The starting design is an antibody Fv set against a KH type-2 domain-containing protein from unclassified Candidatus Pelagibacter.

Starting design: VH: QVQLQQSGAELMKPGASVKISCKATGYNLRGYFIAWVKQRPGHGLEWIGEIFTRMGLKNYNEKFKGKATFTADTSSNTAYMQLSSLTSEDSAVYYCARTEPLFFEMSYWGQGTTLTVSS VL: DIQMTQTTSSLSASLGDRVTISCRASQDIDGEFNWYQQKPDGTVKLLIYYASNLHSGVPSRFSGSGSGTDYSLTISNLEQEDIATYFCQQSFDTPNTFGGGTKLEIK

Target: MSKSKFFAEITREAIFRFTNQEIPYQTNVITQKVIRTKSVKIYQNLVVKNKNQQRIIIGKSGKMLKLIGQYSRKQLEEILKSKVHLFLNVIVGN

Predicted structure:
Amino acid sequence: MSKSKFFAEITREAIFRFTNQEIPYQTNVITQKVIRTKSVKIYQNLVVKNKNQQRIIIGKSGKMLKLIGQYSRKQLEEILKSKVHLFLNVIVGN
Amino acid sequence: QVQLQQSGAELMKPGASVKISCKATGYNLRGYFIAWVKQRPGHGLEWIGEIFTRMGLKNYNEKFKGKATFTADTSSNTAYMQLSSLTSEDSAVYYCARTEPLFFEMSYWGQGTTLTVSS
Amino acid sequence: DIQMTQTTSSLSASLGDRVTISCRASQDIDGEFNWYQQKPDGTVKLLIYYASNLHSGVPSRFSGSGSGTDYSLTISNLEQEDIATYFCQQSFDTPNTFGGGTKLEIK
């Protein structure tokens, strides 16, 4: 497993925690960049099937995405034993 | 002080199975990978695979799928590798090592376990 | 699988020498590269991780460099305890393959 897939799986767990039905199975998490300085900066795209799923993952006023991000960042900090800045973007793809 | 202590040498017959243990002390193994490595004379080091207990994650080298099985017992802080259907090709020294989750280096190694398979 | 090649299988040098051991990956591994030392008694220790970072407790006479596909380990001021086999490894993708090793002997 590549390093990017490992970080992606941690965010994927957060998606499973906060979303239901087919969304967690149809969302692909792709780590775009990891910067390892005094803190760790991780950039990820959440690739969803369609705009309806995008709306669900983002949630009203972005609240669902914030919950997903906060949970994933906490897990990453515990596992990596480092301060983590996690940047999530939700895009519709194939 | 981080240390990995492996079980002792094994003498086995073809077709048997063996389970090698790797006890971690000085840290909680749940939060790190445990990787397994095979070394035969003249063949260098072969990465067998790894387990990350916190997430139930197991990654096997395709060459060893069906041959090696990883488990861990967090209450005893011990990881295990079982090798099945032993042949003479399985005669080797086997190492466990802690793999760090950020940079994926194998930071601390066990002392090795010698397995001899002979008819 | 990513192949790691150490073209020099054995190397002979004198105490106090500076030696360089090379390793090449079959593809760009973005610095996800480590060096290990295996002593004659079988003991294995990490020396260098992420191409150039010195692992805790490793003497500063060890250093690593390289990027892309080409990496090297340099040992300055060789000491008797440096008699060992040195293995490179990529940790970019599974299986995390090792090089064939370079055995260092002191004259």

Binder residues are marked HC (heavy chain) or LC (light chain), and numbering is sequential along each chain. All structures and outcomes are computed, and none has been checked by experiment.

HC Phe33, Phe52, Leu57, Pro101 and Phe104 gather around the target's helical Phe6. HC Arg54 pairs with target Glu78 on another helix, while HC Leu102 reaches the target's strand residues Arg36 and Val40. LC Glu32 forms salt bridges with target Lys3 and Arg36.

## Candidate 1

By the model's reckoning, HC Tyr32Met/Phe52Tyr/Asn59Gly binds far more weakly than the starting design. Originally, HC Tyr32 rests on target Lys81, HC Phe52 covers target Phe6 and Ile79, and HC Asn59 grazes target Met1. The variant cannot be placed reliably. Burying a hydroxyl at HC 52 may be costly, but no replacement is tested alone.

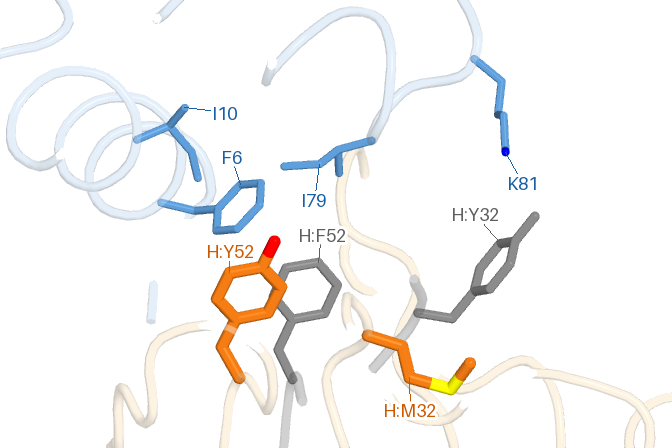
HC Phe52Tyr and Tyr32Met near target Phe6, Ile79 and Lys81, with old side chains gray, new ones orange and target residues blue. Only one of the repeated predictions is pictured each time, with dashes for its possible hydrogen bonds; only those that persist from model to model count as bonds in the text.

## Candidate 2

The binder bearing HC Met55Lys is predicted to fall far below the current lead, still the starting design. The methionine lies against target Glu9 and Ile10, while the lysine variant has no dependable pose. Despite the nearby glutamate, this spot seems to need nonpolar packing more than a positive charge.

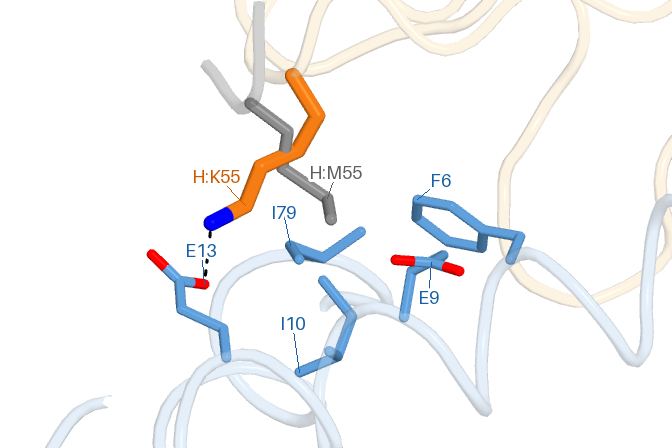
HC Met55Lys beside target Phe6, Glu9 and Ile10.

## Candidate 3

Relative to the current lead, HC Leu57Pro makes the modelled interaction much weaker. Leucine touches target Met1 and Phe6, and with proline the docking becomes uncertain. Proline probably removes hydrophobic reach and may also distort the CDR-H2 backbone.

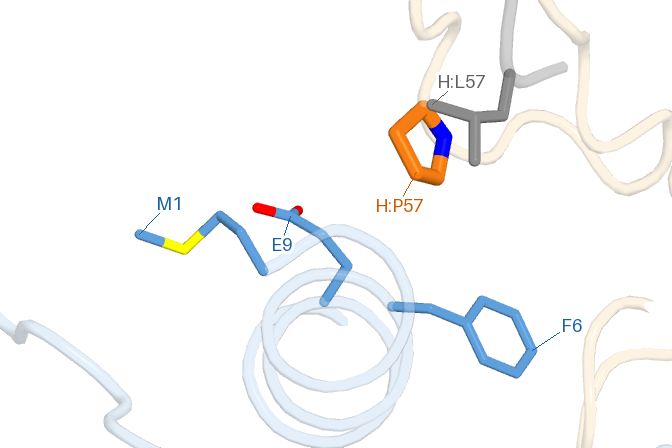
HC Leu57Pro with target Met1, Phe6 and Glu9.

## Candidate 4

The model rates HC Leu102Ile a far weaker binder than the current lead. Leucine fits among target Arg36, Val40 and Leu80, but its isomer yields no trustworthy complex. Since hydrophobicity hardly changes, shape is the likely cause: isoleucine branches closer to the backbone.

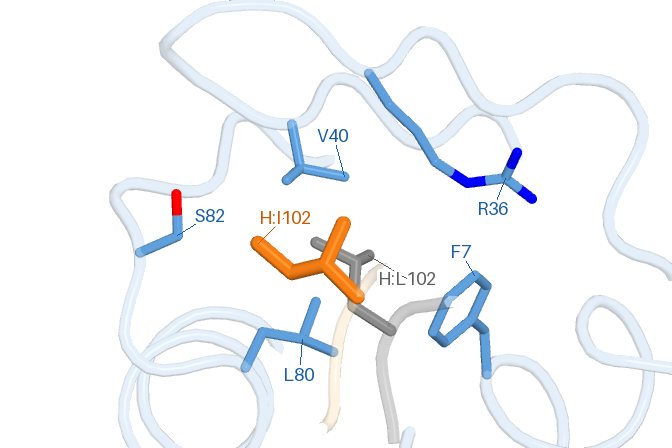
HC Leu102Ile among target Arg36, Val40 and Leu80.

## Candidate 5

The binder bearing LC Phe92Asp outperforms the current lead in the prediction and takes its place. Phenylalanine only brushes target Ser2 and Lys3, whereas aspartate forms a salt bridge with that lysine, plausibly making better use of the position. Elsewhere, the HC Gly31 backbone gains a hydrogen bond to target Lys81, HC Met55 reaches target Phe6, and LC Tyr50 meets target Arg36.

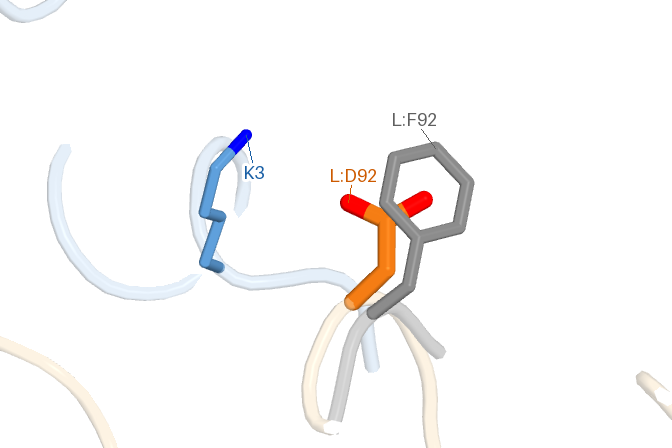
LC Phe92Asp next to target Lys3.

## Candidate 6

Against the current lead, HC Gly31Ala/Phe103Tyr with LC Thr94Ser weakens the computed interaction. HC 31 loses its bond to target Lys81, and LC 94 trades hydrogen bonding with target Met1 for simple packing. HC 103 stays on target Arg36. HC Glu50 gains a bond to target Met1, but LC Asp93 loses one to target Ser2. The cost may come from several small losses together.

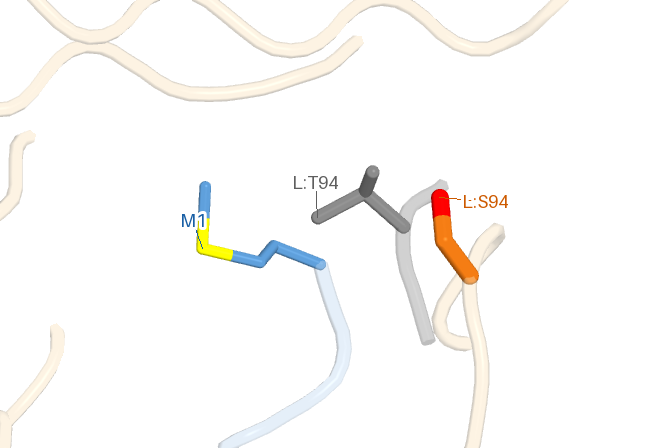
LC Thr94Ser beside target Met1.

## Candidate 7

By the model's estimate, HC Tyr32Val/Arg54Tyr with LC Asp92Glu binds more weakly than the current lead. HC Val32 no longer reaches target Lys81. HC Tyr54 hydrogen-bonds to target Gln75 and Glu78 but cannot reproduce arginine's salt bridge. LC Glu92 holds target Lys3 through a backbone hydrogen bond in place of a salt bridge. Lost charge pairing is a plausible cause.

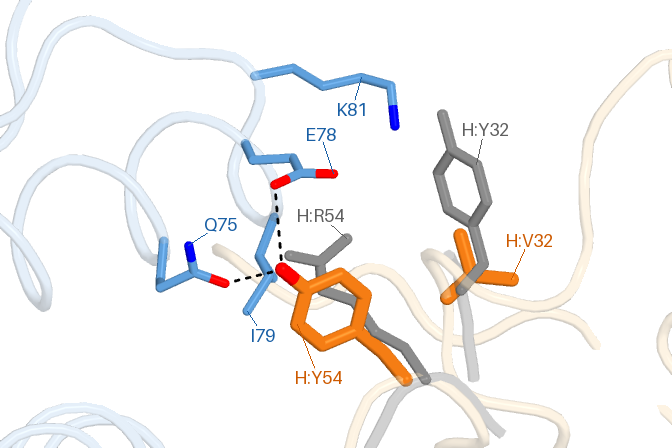
HC Arg54Tyr and Tyr32Val with target Gln75, Glu78 and Lys81.

## Candidate 8

The binder bearing LC Glu32Asp/Thr94Ser/Asn96Lys is predicted to outperform the current lead, and all three replacements are carried forward. LC Asp32 keeps the salt bridges to target Lys3 and Arg36, and LC Asp30 now pairs with both as well. LC Ser94 retains a hydrogen bond to the target Met1 backbone, while LC 96 has no lasting target contact before or after. The shorter acid may let its neighbour approach, though its effect is not isolated.

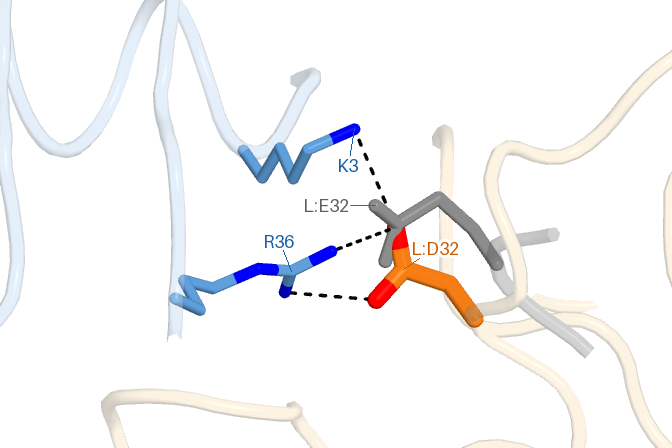
LC Glu32Asp with target Lys3 and Arg36.

## Candidate 9

Relative to the current lead, HC Phe103Met with LC Asp30Gly/Asp92Glu makes the predicted interaction weaker. HC Met103 still lies on target Arg36, but LC Gly30 gives up the bridges to target Lys3 and Arg36, and LC Glu92 scarcely meets the lysine. Target Arg36 also loses its links to LC Asp32 and the HC Leu102 backbone. Thinning the acidic cluster probably contributes.

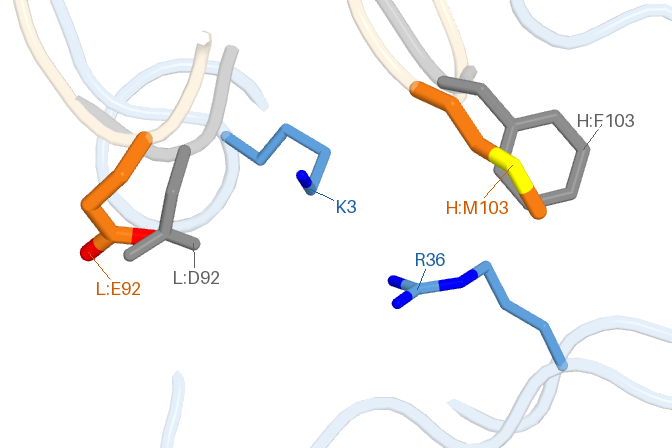
LC Asp92Glu and HC Phe103Met near target Lys3 and Arg36.

## Candidate 10

The model finds HC Phe103Tyr about as good a binder as the current lead, which is retained. Either ring rests against target Arg36, so the hydroxyl appears to add little. HC Pro101 slips off target Phe6 without an evident penalty.

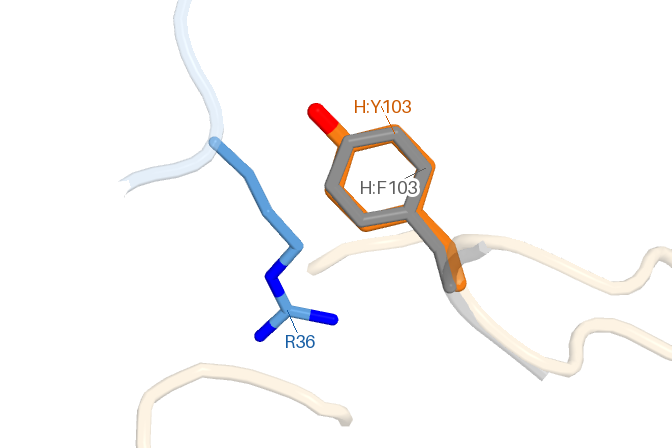
HC Phe103Tyr against target Arg36.

## Candidate 11

The binder bearing HC Tyr32Pro/Phe52Trp/Pro101Gly greatly underperforms the current lead in the calculation. In the lead, HC Tyr32 contacts target Lys81, and HC Phe52 and Pro101 both cover target Phe6 and Ile79. No reliable arrangement emerges for the variant. Tryptophan could crowd this patch, and adding or removing proline could reshape the loops.

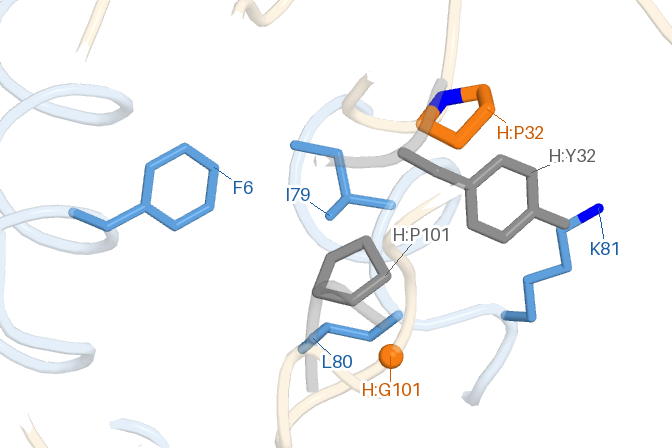
HC Pro101Gly and Tyr32Pro near target Phe6, Ile79 and Lys81.

## Candidate 12

HC Gly31Asp/Phe103Tyr with LC Asp92Phe leaves predicted binding about level with the current lead, which stays. HC 31 still skims target Lys81, HC 103 remains on target Arg36, and HC Pro101 picks up target Leu80. LC Phe92 forfeits the salt bridge and backbone bond to target Lys3. Perhaps LC Asp92 matters less once LC Asp30 and Asp32 both engage that lysine.

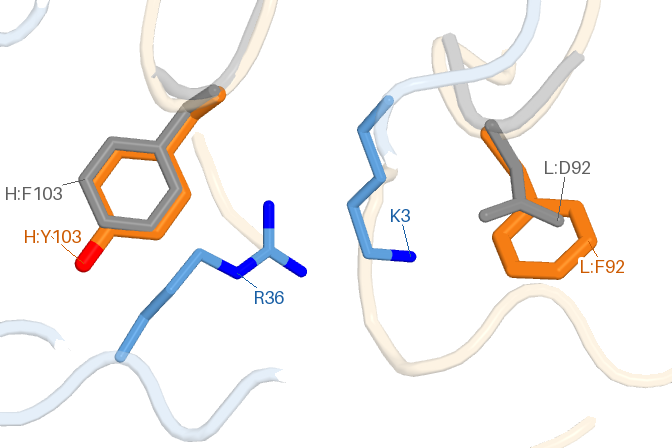
LC Asp92Phe and HC Phe103Tyr with target Lys3 and Arg36.

## Candidate 13

By the model's reckoning, HC Met55His/Phe103Tyr with LC Asp32Ser binds far more weakly than the current lead. HC 55 exchanges packing against target Phe6, Glu9 and Ile10 for a hydrogen bond to target Glu13. LC 32 and LC Asp30 both lose their bridges to target Lys3 and Arg36. HC Tyr103 keeps its contact and is tolerated alone, so suspicion falls on the other two replacements.

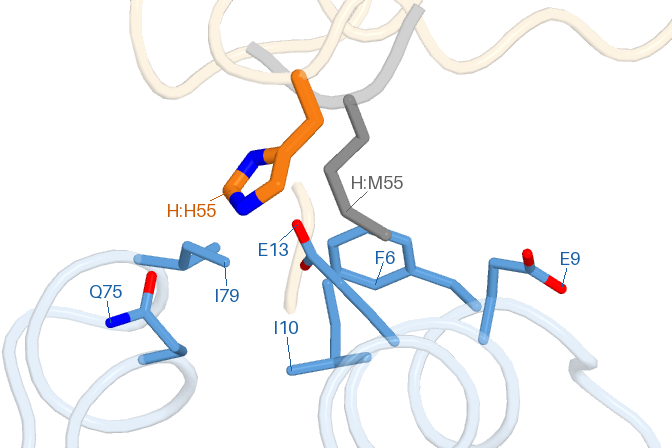
HC Met55His among target Phe6, Glu9, Ile10 and Glu13.

## Candidate 14

The binder bearing HC Ile34Met with LC Phe33Leu/Asp92Phe is computed to perform like the current lead and is not adopted. Neither HC 34 nor LC 33 steadily touches the target in either form. LC Phe92 again gives up the bonds to target Lys3, and LC Asp30 releases target Arg36. The contacts do not explain why these losses cost so little.

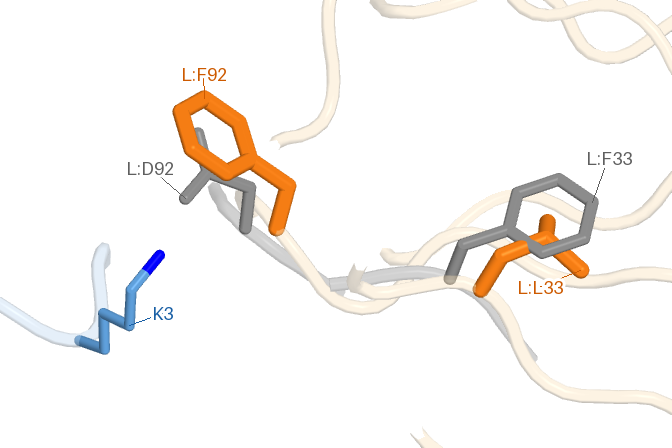
LC Asp92Phe and Phe33Leu shown with target Lys3.

## Candidate 15

HC Gly31Ala makes the modelled interaction neither stronger nor weaker, so the current lead stands. A glancing contact with target Lys81 becomes a backbone hydrogen bond, to no clear benefit. Each replacement in candidate 6 has now been tolerated elsewhere, suggesting that its decline depends on the combination or the surrounding sequence.

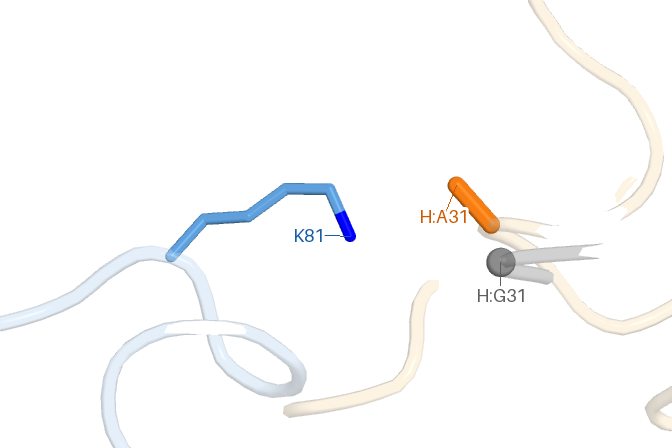
HC Gly31Ala beside target Lys81.

## Candidate 16

The model judges HC Pro101Gln/Leu102Phe/Phe104Lys a much weaker binder than the current lead. The original CDR-H3 residues together cover target Lys3, Phe6, Phe7, Arg36, Val40, Ile79 and Leu80, and the variant finds no convincing pose. Polar side chains probably suit this largely hydrophobic surface poorly, and phenylalanine may not fit the space that leucine fills.

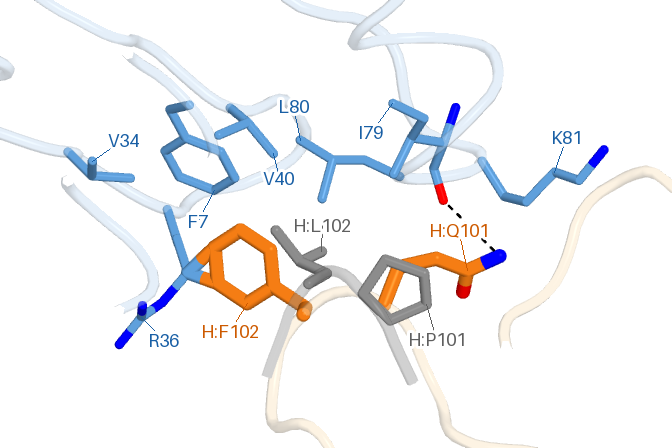
HC Leu102Phe and Pro101Gln near target Arg36, Val40, Ile79 and Leu80.

## Candidate 17

The binder bearing HC Tyr32Phe is expected to perform like the current lead, which is kept. Both rings lie against target Lys81, suggesting that the hydroxyl is dispensable.

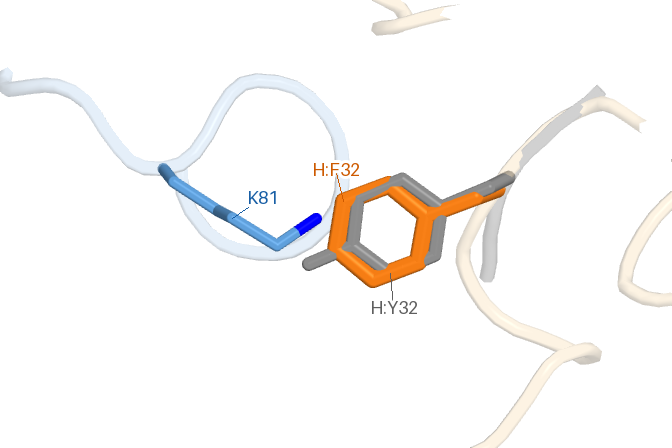
HC Tyr32Phe against target Lys81.

## The final design

The best design overall is candidate 8, which carries LC Glu32Asp/Phe92Asp/Thr94Ser/Asn96Lys and an unchanged heavy chain. It is predicted to bind far better than the start, with a confidently modelled interface.

Final design: VH: QVQLQQSGAELMKPGASVKISCKATGYNLRGYFIAWVKQRPGHGLEWIGEIFTRMGLKNYNEKFKGKATFTADTSSNTAYMQLSSLTSEDSAVYYCARTEPLFFEMSYWGQGTTLTVSS VL: DIQMTQTTSSLSASLGDRVTISCRASQDIDGDFNWYQQKPDGTVKLLIYYASNLHSGVPSRFSGSGSGTDYSLTISNLEQEDIATYFCQQSDDSPKTFGGGTKLEIK

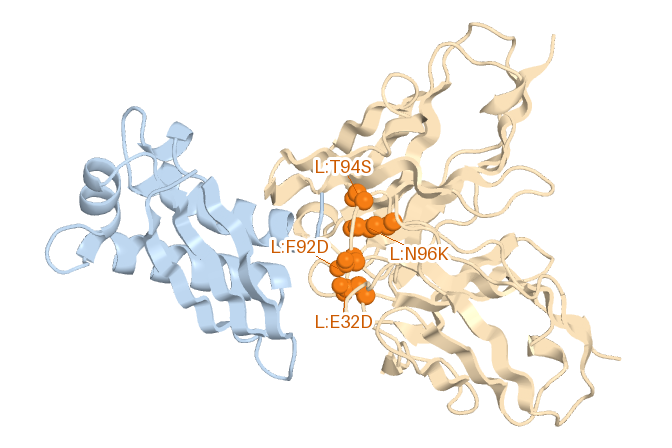
The final complex, with the target pale blue, the binder pale orange and side chains that differ from the start as orange spheres.

## What this target wants

The predictions favor a closely fitted hydrophobic centre. HC Phe33, Phe52, Met55, Leu57, Pro101 and Phe104 surround target Phe6, and HC Leu102 sits against target Val40 and Leu80. At the edges, either phenylalanine or tyrosine serves at HC 32 and HC 103, lying along target Lys81 and Arg36 respectively.

Around that centre they favor complementary charge: LC Asp30 and Asp32 facing target Lys3 and Arg36, and HC Arg54 facing target Glu78, although the evidence comes from combined replacements. LC Asp92 helps in the starting background but appears dispensable once the other acids are engaged.

The clearest things to avoid are lysine at HC 55, proline at HC 57 and even the conservative isoleucine at HC 102, each of which alone sharply lowers predicted binding. Combinations that strip the acid from LC 30 or LC 32, or put polar residues into the hydrophobic centre, also fare poorly in the model.